# Shaping a minibinder against an iron-containing alcohol dehydrogenase

The target is an iron-containing alcohol dehydrogenase from Lactobacillales.

Target sequence: MIKAFASPSSYVQGKGVLFESKPYLESFGTKPLLITGGHVYEAVGKDFEAYLTKQGFDVILVNFNGESSTKEIDRIAAIAKDQGATAIYGLGGGKTSDTAKAVANTAKLPVVIMPTLASTDAPCSRLSVIYKEDGTVENYRFYDHNPELVLVDSQVIANAPARLLVAGIADALATNVEAQAVTQSGAD

Starting minibinder sequence: HNSDEKLELISDLLLAFFIFQYYREEYIEHPSDESRRELRHARQNLMHAIRNVLDFLDDEEDDDDDHH

The predicted pose of the binder on its target:
Amino acid sequence: MIKAFASPSSYVQGKGVLFESKPYLESFGTKPLLITGGHVYEAVGKDFEAYLTKQGFDVILVNFNGESSTKEIDRIAAIAKDQGATAIYGLGGGKTSDTAKAVANTAKLPVVIMPTLASTDAPCSRLSVIYKEDGTVENYRFYDHNPELVLVDSQVIANAPARLLVAGIADALATNVEAQAVTQSGAD
Amino acid sequence: HNSDEKLELISDLLLAFFIFQYYREEYIEHPSDESRRELRHARQNLMHAIRNVLDFLDDEEDDDDDHH
């Protein structure tokens, strides 16, 4: 029998909340596998890892290669199992979020999504886009429930110009909702 | 008028966007009159939050262009 509800994620938002996040994170265990990399790691991930370590977490840092591919997902999930991770944290944009959800599903661990850019449809989504090595879409993975926590540091996201944030959200609004509305209007 | 107001409006926008994404997923997975109404409400709230940020940014630009 299919589960009776898709549990709504907890959503926590605040200025600087990544660096006050222990109370929200510790219930998922204190040995997270942190998926981040590149610019995000240098901008905020390094300080976040240091914060967690100071709070007594045993952080497994994984540098994400930028592709939400089956190969990368399986590589990271194996590290999570090998090192006894208690949760998966995805700190980044949409590809990082999709990878974290897929890794957590594969490893059967809770997942926390920590967006650093606005322009993703991924934080609350039960969907990941999986890519081939050449950057084209391989498939979509659907999950039984939303991520356990979406943790949004509004200062990290606001570091981008607000007009770009609004423009990205408006584009997502127009494209996806219009297509769905046509489908639901009974264009039989 | 200040960085606190801007951040509060951005925070409201981010929350409205999260709620919109949540109800969009619910509508895709469980299409119904109820989920369609919930999605419509979330979309309207998101558009309000967008407008509030844009209005603030327009006022901020006018202040920057002010002689003072």

All structures and binding outcomes described here are computational predictions, and none has been measured.

## The middle of helix 1 and its neighbours on helix 2

The first step is F18→L in binder helix 1, where the phenylalanine rests against target Y11, C124 and V150. Predicted binding is unchanged. Leucine keeps Y11 and C124 but no longer reaches V150, which suggests that a smaller hydrophobic side chain can do much of the ring's work. Only substitutions that improve the prediction are carried forward, so F18 stays.

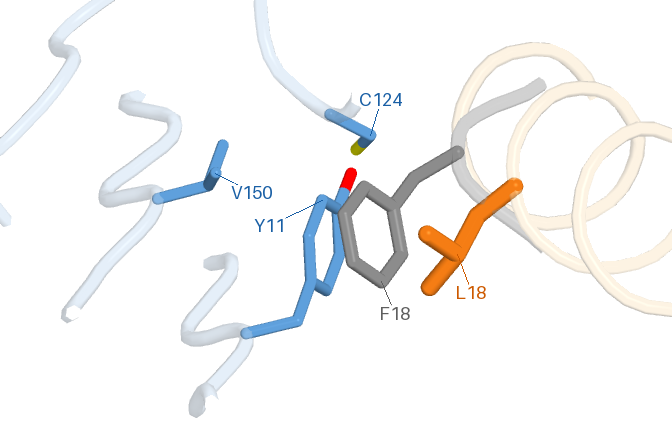
F18→L beside target Y11, C124 and V150, with the old side chain gray, the new one orange and target residues blue. Dashes in these pictures mark polar contacts in a single prediction; the description keeps to bonds found in a majority of the models.

Next door, F17→Y adds a hydroxyl to a ring that only grazes target T120. Predicted affinity holds level, and F17 stays. The tyrosine hydrogen-bonds to the backbone of target S119 and T120 and lies against T120 and I169. These bonds may only repay the cost of taking the hydroxyl out of water.

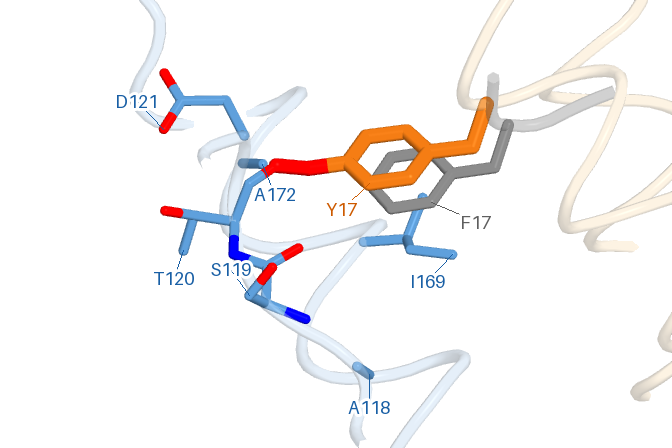
F17→Y with target A118, S119, T120 and I169.

In helix 2, D58→G removes an aspartate that has no lasting contact with the target. The modelled interface is no better or worse, so D58 remains. Glycine makes no stable contact either, which probably explains the indifference.

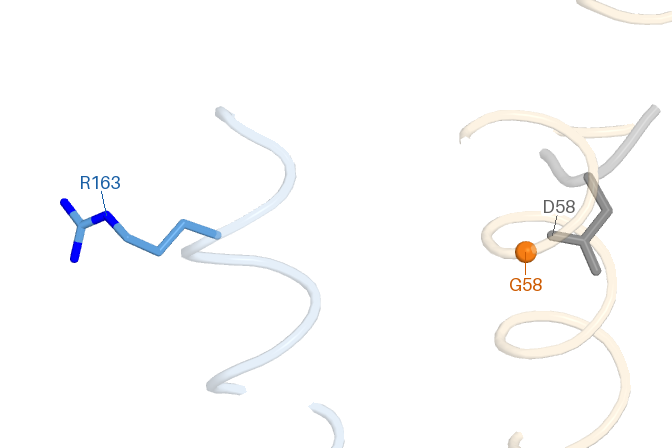
D58→G with target R163.

The next step pairs Q21→H with I50→H. Binder Q21 brushes target T120, D121, P123 and C124, while I50 on helix 2 leans on target L173. Predicted binding stays about the same, and neither is kept. The binder shifts, with H21 meeting target D121, and H50 contacting target V166, I169 and L173 and hydrogen-bonding to the V166 backbone. Binder F18 loses target V150, so gains and losses may cancel.

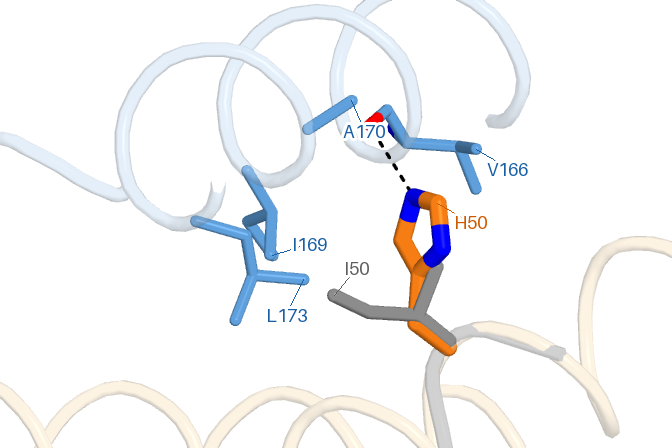
I50→H with target V166, I169, A170 and L173.

F17→P puts proline in place of the ring that grazes target T120. Predicted affinity falls, and the substitution is dropped. The binder can no longer be placed reliably on the target. Proline lacks the backbone hydrogen that a helix needs, so it probably distorts helix 1 where phenylalanine and tyrosine both fit.

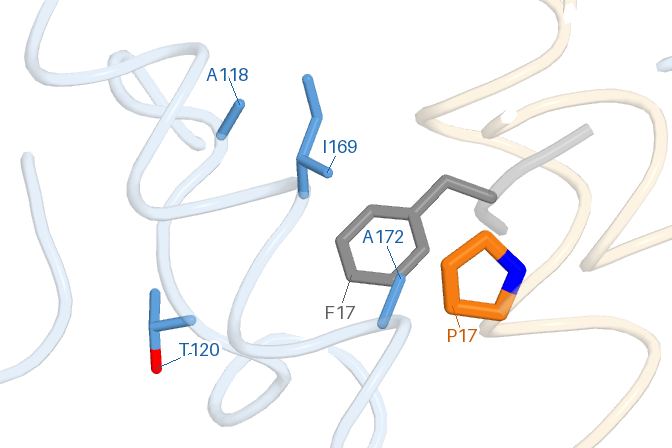
F17→P with target A118, T120, I169 and A172.

F18→L returns, now with E26→Q. Binder F18 contacts target Y11, C124 and V150, and binder E26 lightly touches target R126. Predicted binding is unchanged, and the pair is set aside. Leucine again holds Y11 and C124, while glutamine finds no regular partner, suggesting that the charge at position 26 matters little.

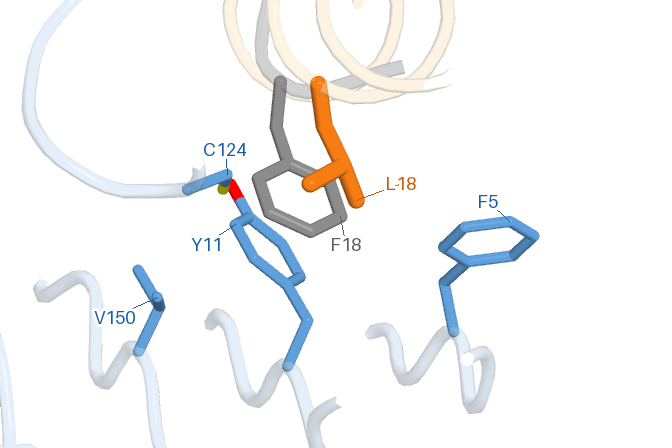
F18→L with target F5, Y11, C124 and V150.

L15→D places a charge where leucine lies against target Y11 and makes a backbone hydrogen bond with target Q13. Predicted affinity neither rises nor falls, so L15 stays. The binder shifts, and the aspartate hydrogen-bonds to both residues. Their polar groups apparently let hydrogen bonding stand in for hydrophobic contact.

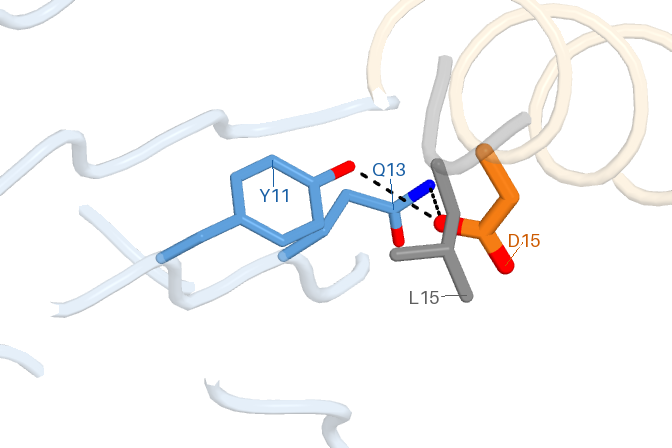
L15→D with target Y11 and Q13.

## Along the target's helices

I10→E and V53→Y come together. Binder I10 sits against target A158 and L165, whereas binder V53 has no consistent partner. The modelled interface deteriorates, and the starting sequence remains the best design so far. No reliable binding arrangement emerges. A charge on a nonpolar patch or crowding by tyrosine could be responsible, but this step cannot separate the two.

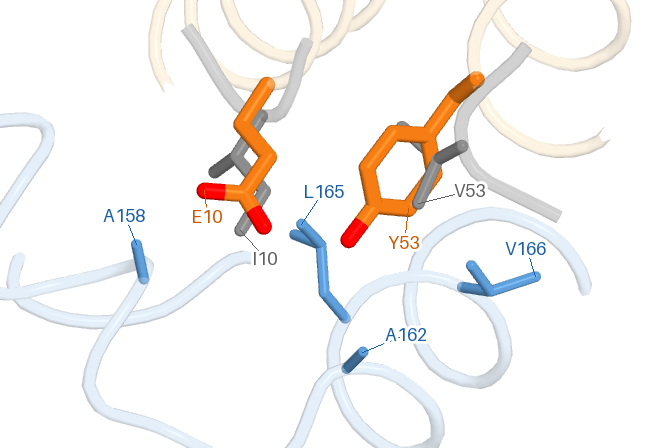
I10→E and V53→Y with target A158, A162, L165 and V166.

R43→E reverses the charge of a helix 2 residue that makes no sustained target contact. Predicted affinity increases, and E43 is carried forward. The glutamate lies against target L173 and V177, and binder R24, L39 and I50 gain contacts with target N176, Q180 and A170, respectively. No salt bridge appears, so the shorter side chain may simply let the helices settle closer together.

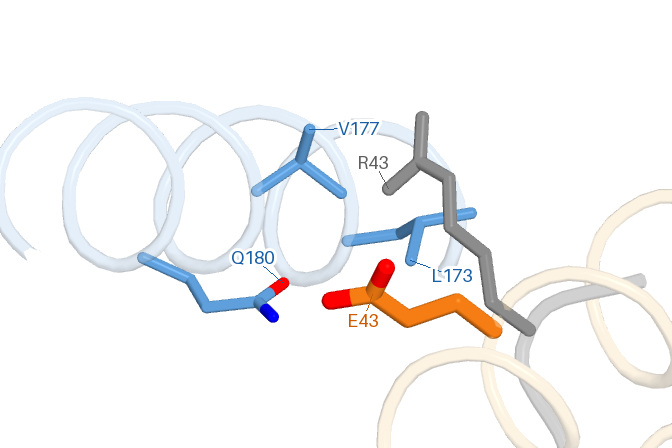
R43→E with target L173, V177 and Q180.

## The target loop from T120 to R126

On this new background, Q21→L replaces a glutamine that skims target A122 and P123. The modelled interface improves, and L21 joins E43 in the best design so far. Leucine contacts target C124, and binder F18 gains target V152. A hydrophobic side chain plausibly suits this alanine, proline and cysteine stretch better than a polar amide does.

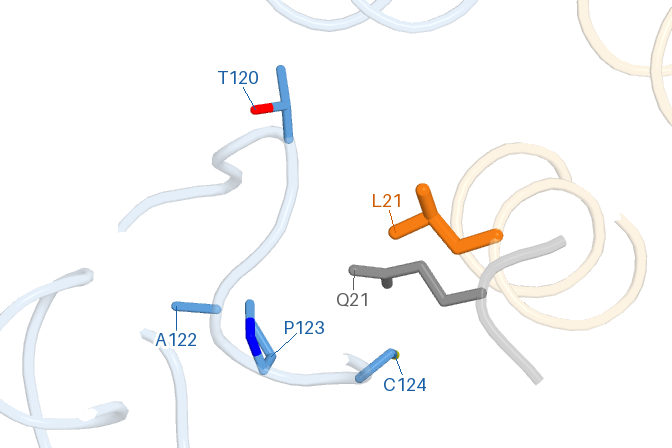
Q21→L with target T120, A122, P123 and C124.

E29→H alters a glutamate that lies along target R126 and forms a salt bridge with it. Predicted binding is unchanged, and E29 is retained. Histidine keeps the contact without the bridge, suggesting that this charge pair adds little, as is common where water competes for both partners.

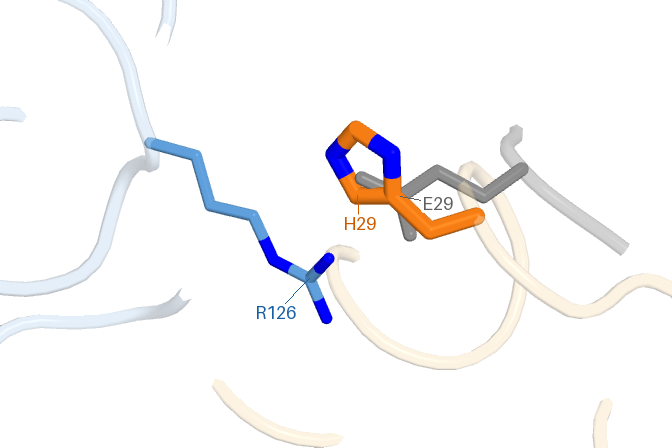
E29→H with target R126.

## The target's strands and nearby helices

I19→Y brings an aromatic ring to a position where isoleucine touches target F5. Predicted affinity is much as before, and I19 stays. The tyrosine makes no persistent contact, so the interaction with F5 appears dispensable.

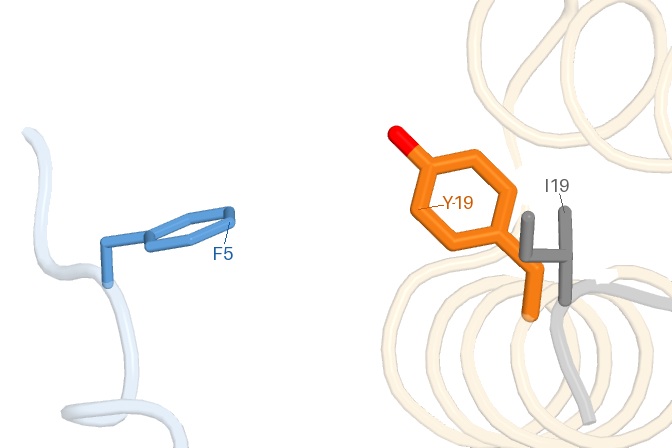
I19→Y with target F5.

M47→I exchanges a helix 2 methionine that now only brushes target L173. The modelled interface holds steady, and M47 remains. Isoleucine sits more firmly on L173, but binder L15 loses target Y11, possibly offsetting the gain.

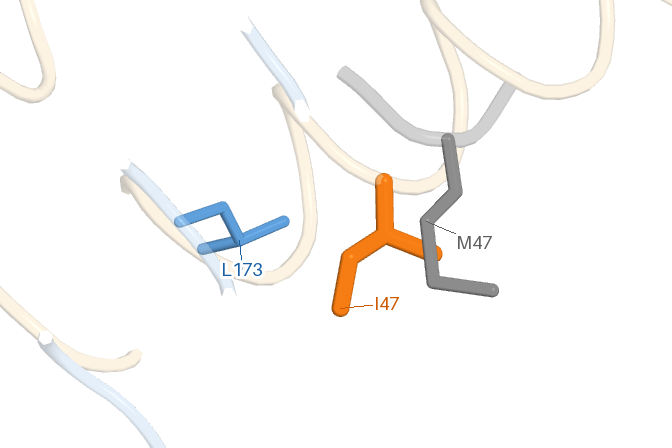
M47→I with target L173.

Near the start of helix 1, L7→F is combined with S11→D. Binder L7 touches target K15, while binder S11 has a backbone hydrogen bond with target Q13 and a hydrogen bond to target S154. Predicted affinity rises, and both enter the best design so far.

The phenylalanine spreads across target K15, S154, Q155 and A158. The aspartate preserves serine's bonds, adds another to Q13 and forms a salt bridge with target K3. Farther along, binder L21 moves from target C124 to A122, and binder Y22 takes up C124. Broader ring contact and complementary charge are both plausible causes, though neither substitution is tested alone.

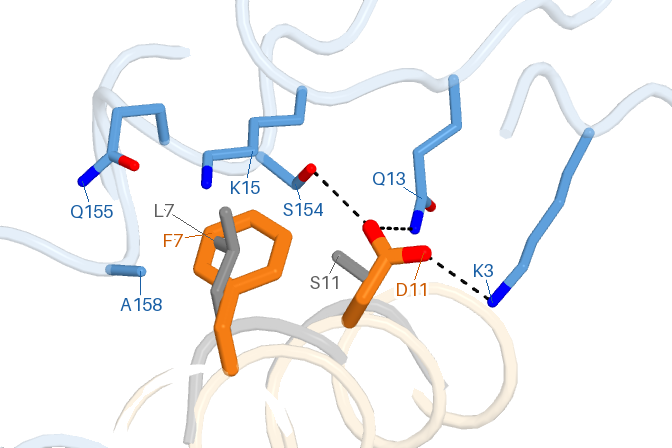
L7→F and S11→D with target K3, Q13, K15, S154, Q155 and A158.

Another paired step makes I19→L and V53→I, at residues that currently contact target F5 and V166, respectively. Predicted binding is reduced, and both are discarded. Each new side chain keeps its partner. Elsewhere, binder Y22 and E25 lose target C124 and A122, while binder E25 and E29 gain contacts with target R126. These mixed changes do not clearly explain the decline.

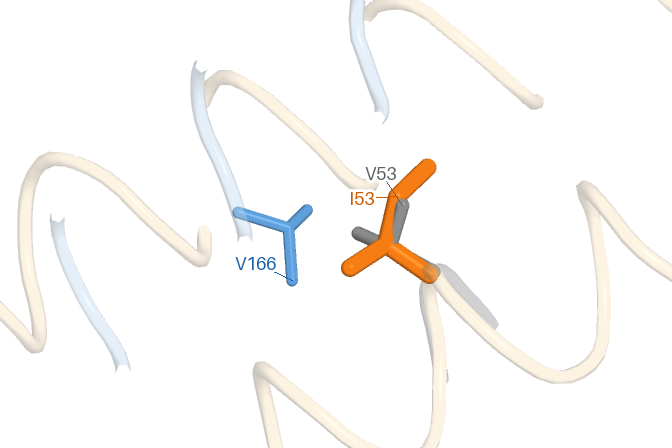
V53→I with target V166.

Y27→F removes the hydroxyl from a tyrosine in marginal contact with target Q180. Predicted affinity stays level, so Y27 is kept. Phenylalanine has no regular partner, consistent with a position on the fringe of the interface.

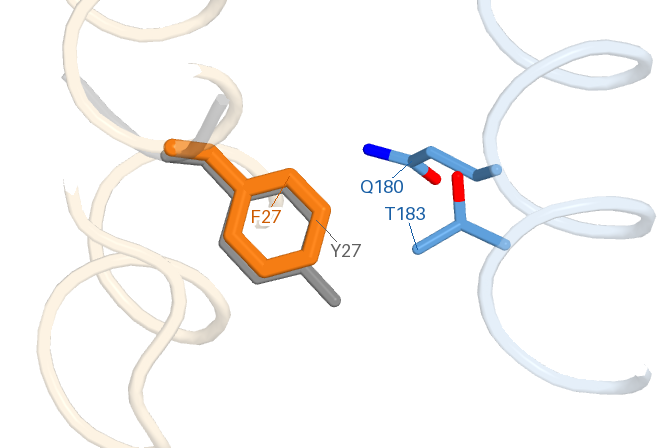
Y27→F with target Q180 and T183.

L14→I changes the branching of a side chain nestled against target S154, I157 and L165. Predicted binding is unchanged, and L14 stays. Isoleucine keeps S154 and I157 and trades L165 for target Q13, so the site seems to accept either hydrophobic shape.

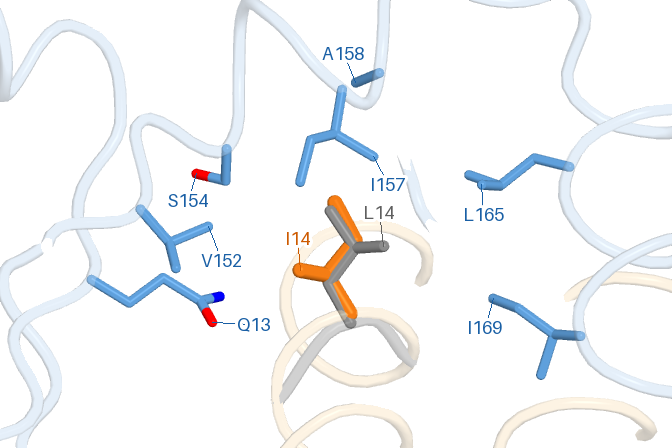
L14→I with target Q13, S154, I157 and L165.

## The interface as a whole

The best design overall carries L7→F, S11→D, Q21→L and R43→E. Its predicted binding is far better than that of the starting design, and its interface is modelled with confidence.

Final sequence: HNSDEKFELIDDLLLAFFIFLYYREEYIEHPSDESRRELRHAEQNLMHAIRNVLDFLDDEEDDDDDHH

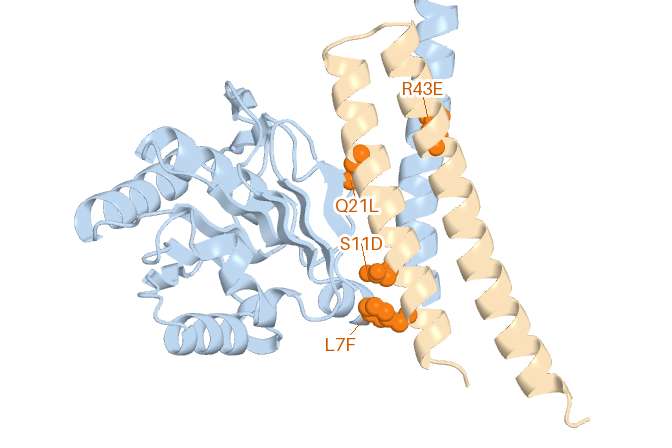
The whole final complex, with the target pale blue, the binder pale orange and the side chains that differ from the start as orange spheres.

The predictions favor a long hydrophobic face on binder helix 1. Binder F7, I10 and L14 cover the target surface around S154, I157 and A158, while binder F17, F18 and L21 engage the target segment from P115 to P123. Leucine is preferred to glutamine at position 21, and similar side chains are tolerated at 14, 17 and 18. On helix 2, nonpolar residues at 46, 47, 50, 53 and 54 cover target V166, I169, A170 and L173.

Around this core, the favored design places acidic side chains where they find partners. Binder D11, favored together with F7, meets target K3, Q13 and S154. Binder E43 rests on target L173 and, in the final model, hydrogen-bonds to target N176. The salt bridge from binder position 29 appears optional.

The predictions argue against proline at binder position 17, against glutamate at 10 combined with tyrosine at 53, and against leucine at 19 combined with isoleucine at 53. Extra hydrogen bonds from positions 15, 17 or 50 bring no predicted gain in the variants tried.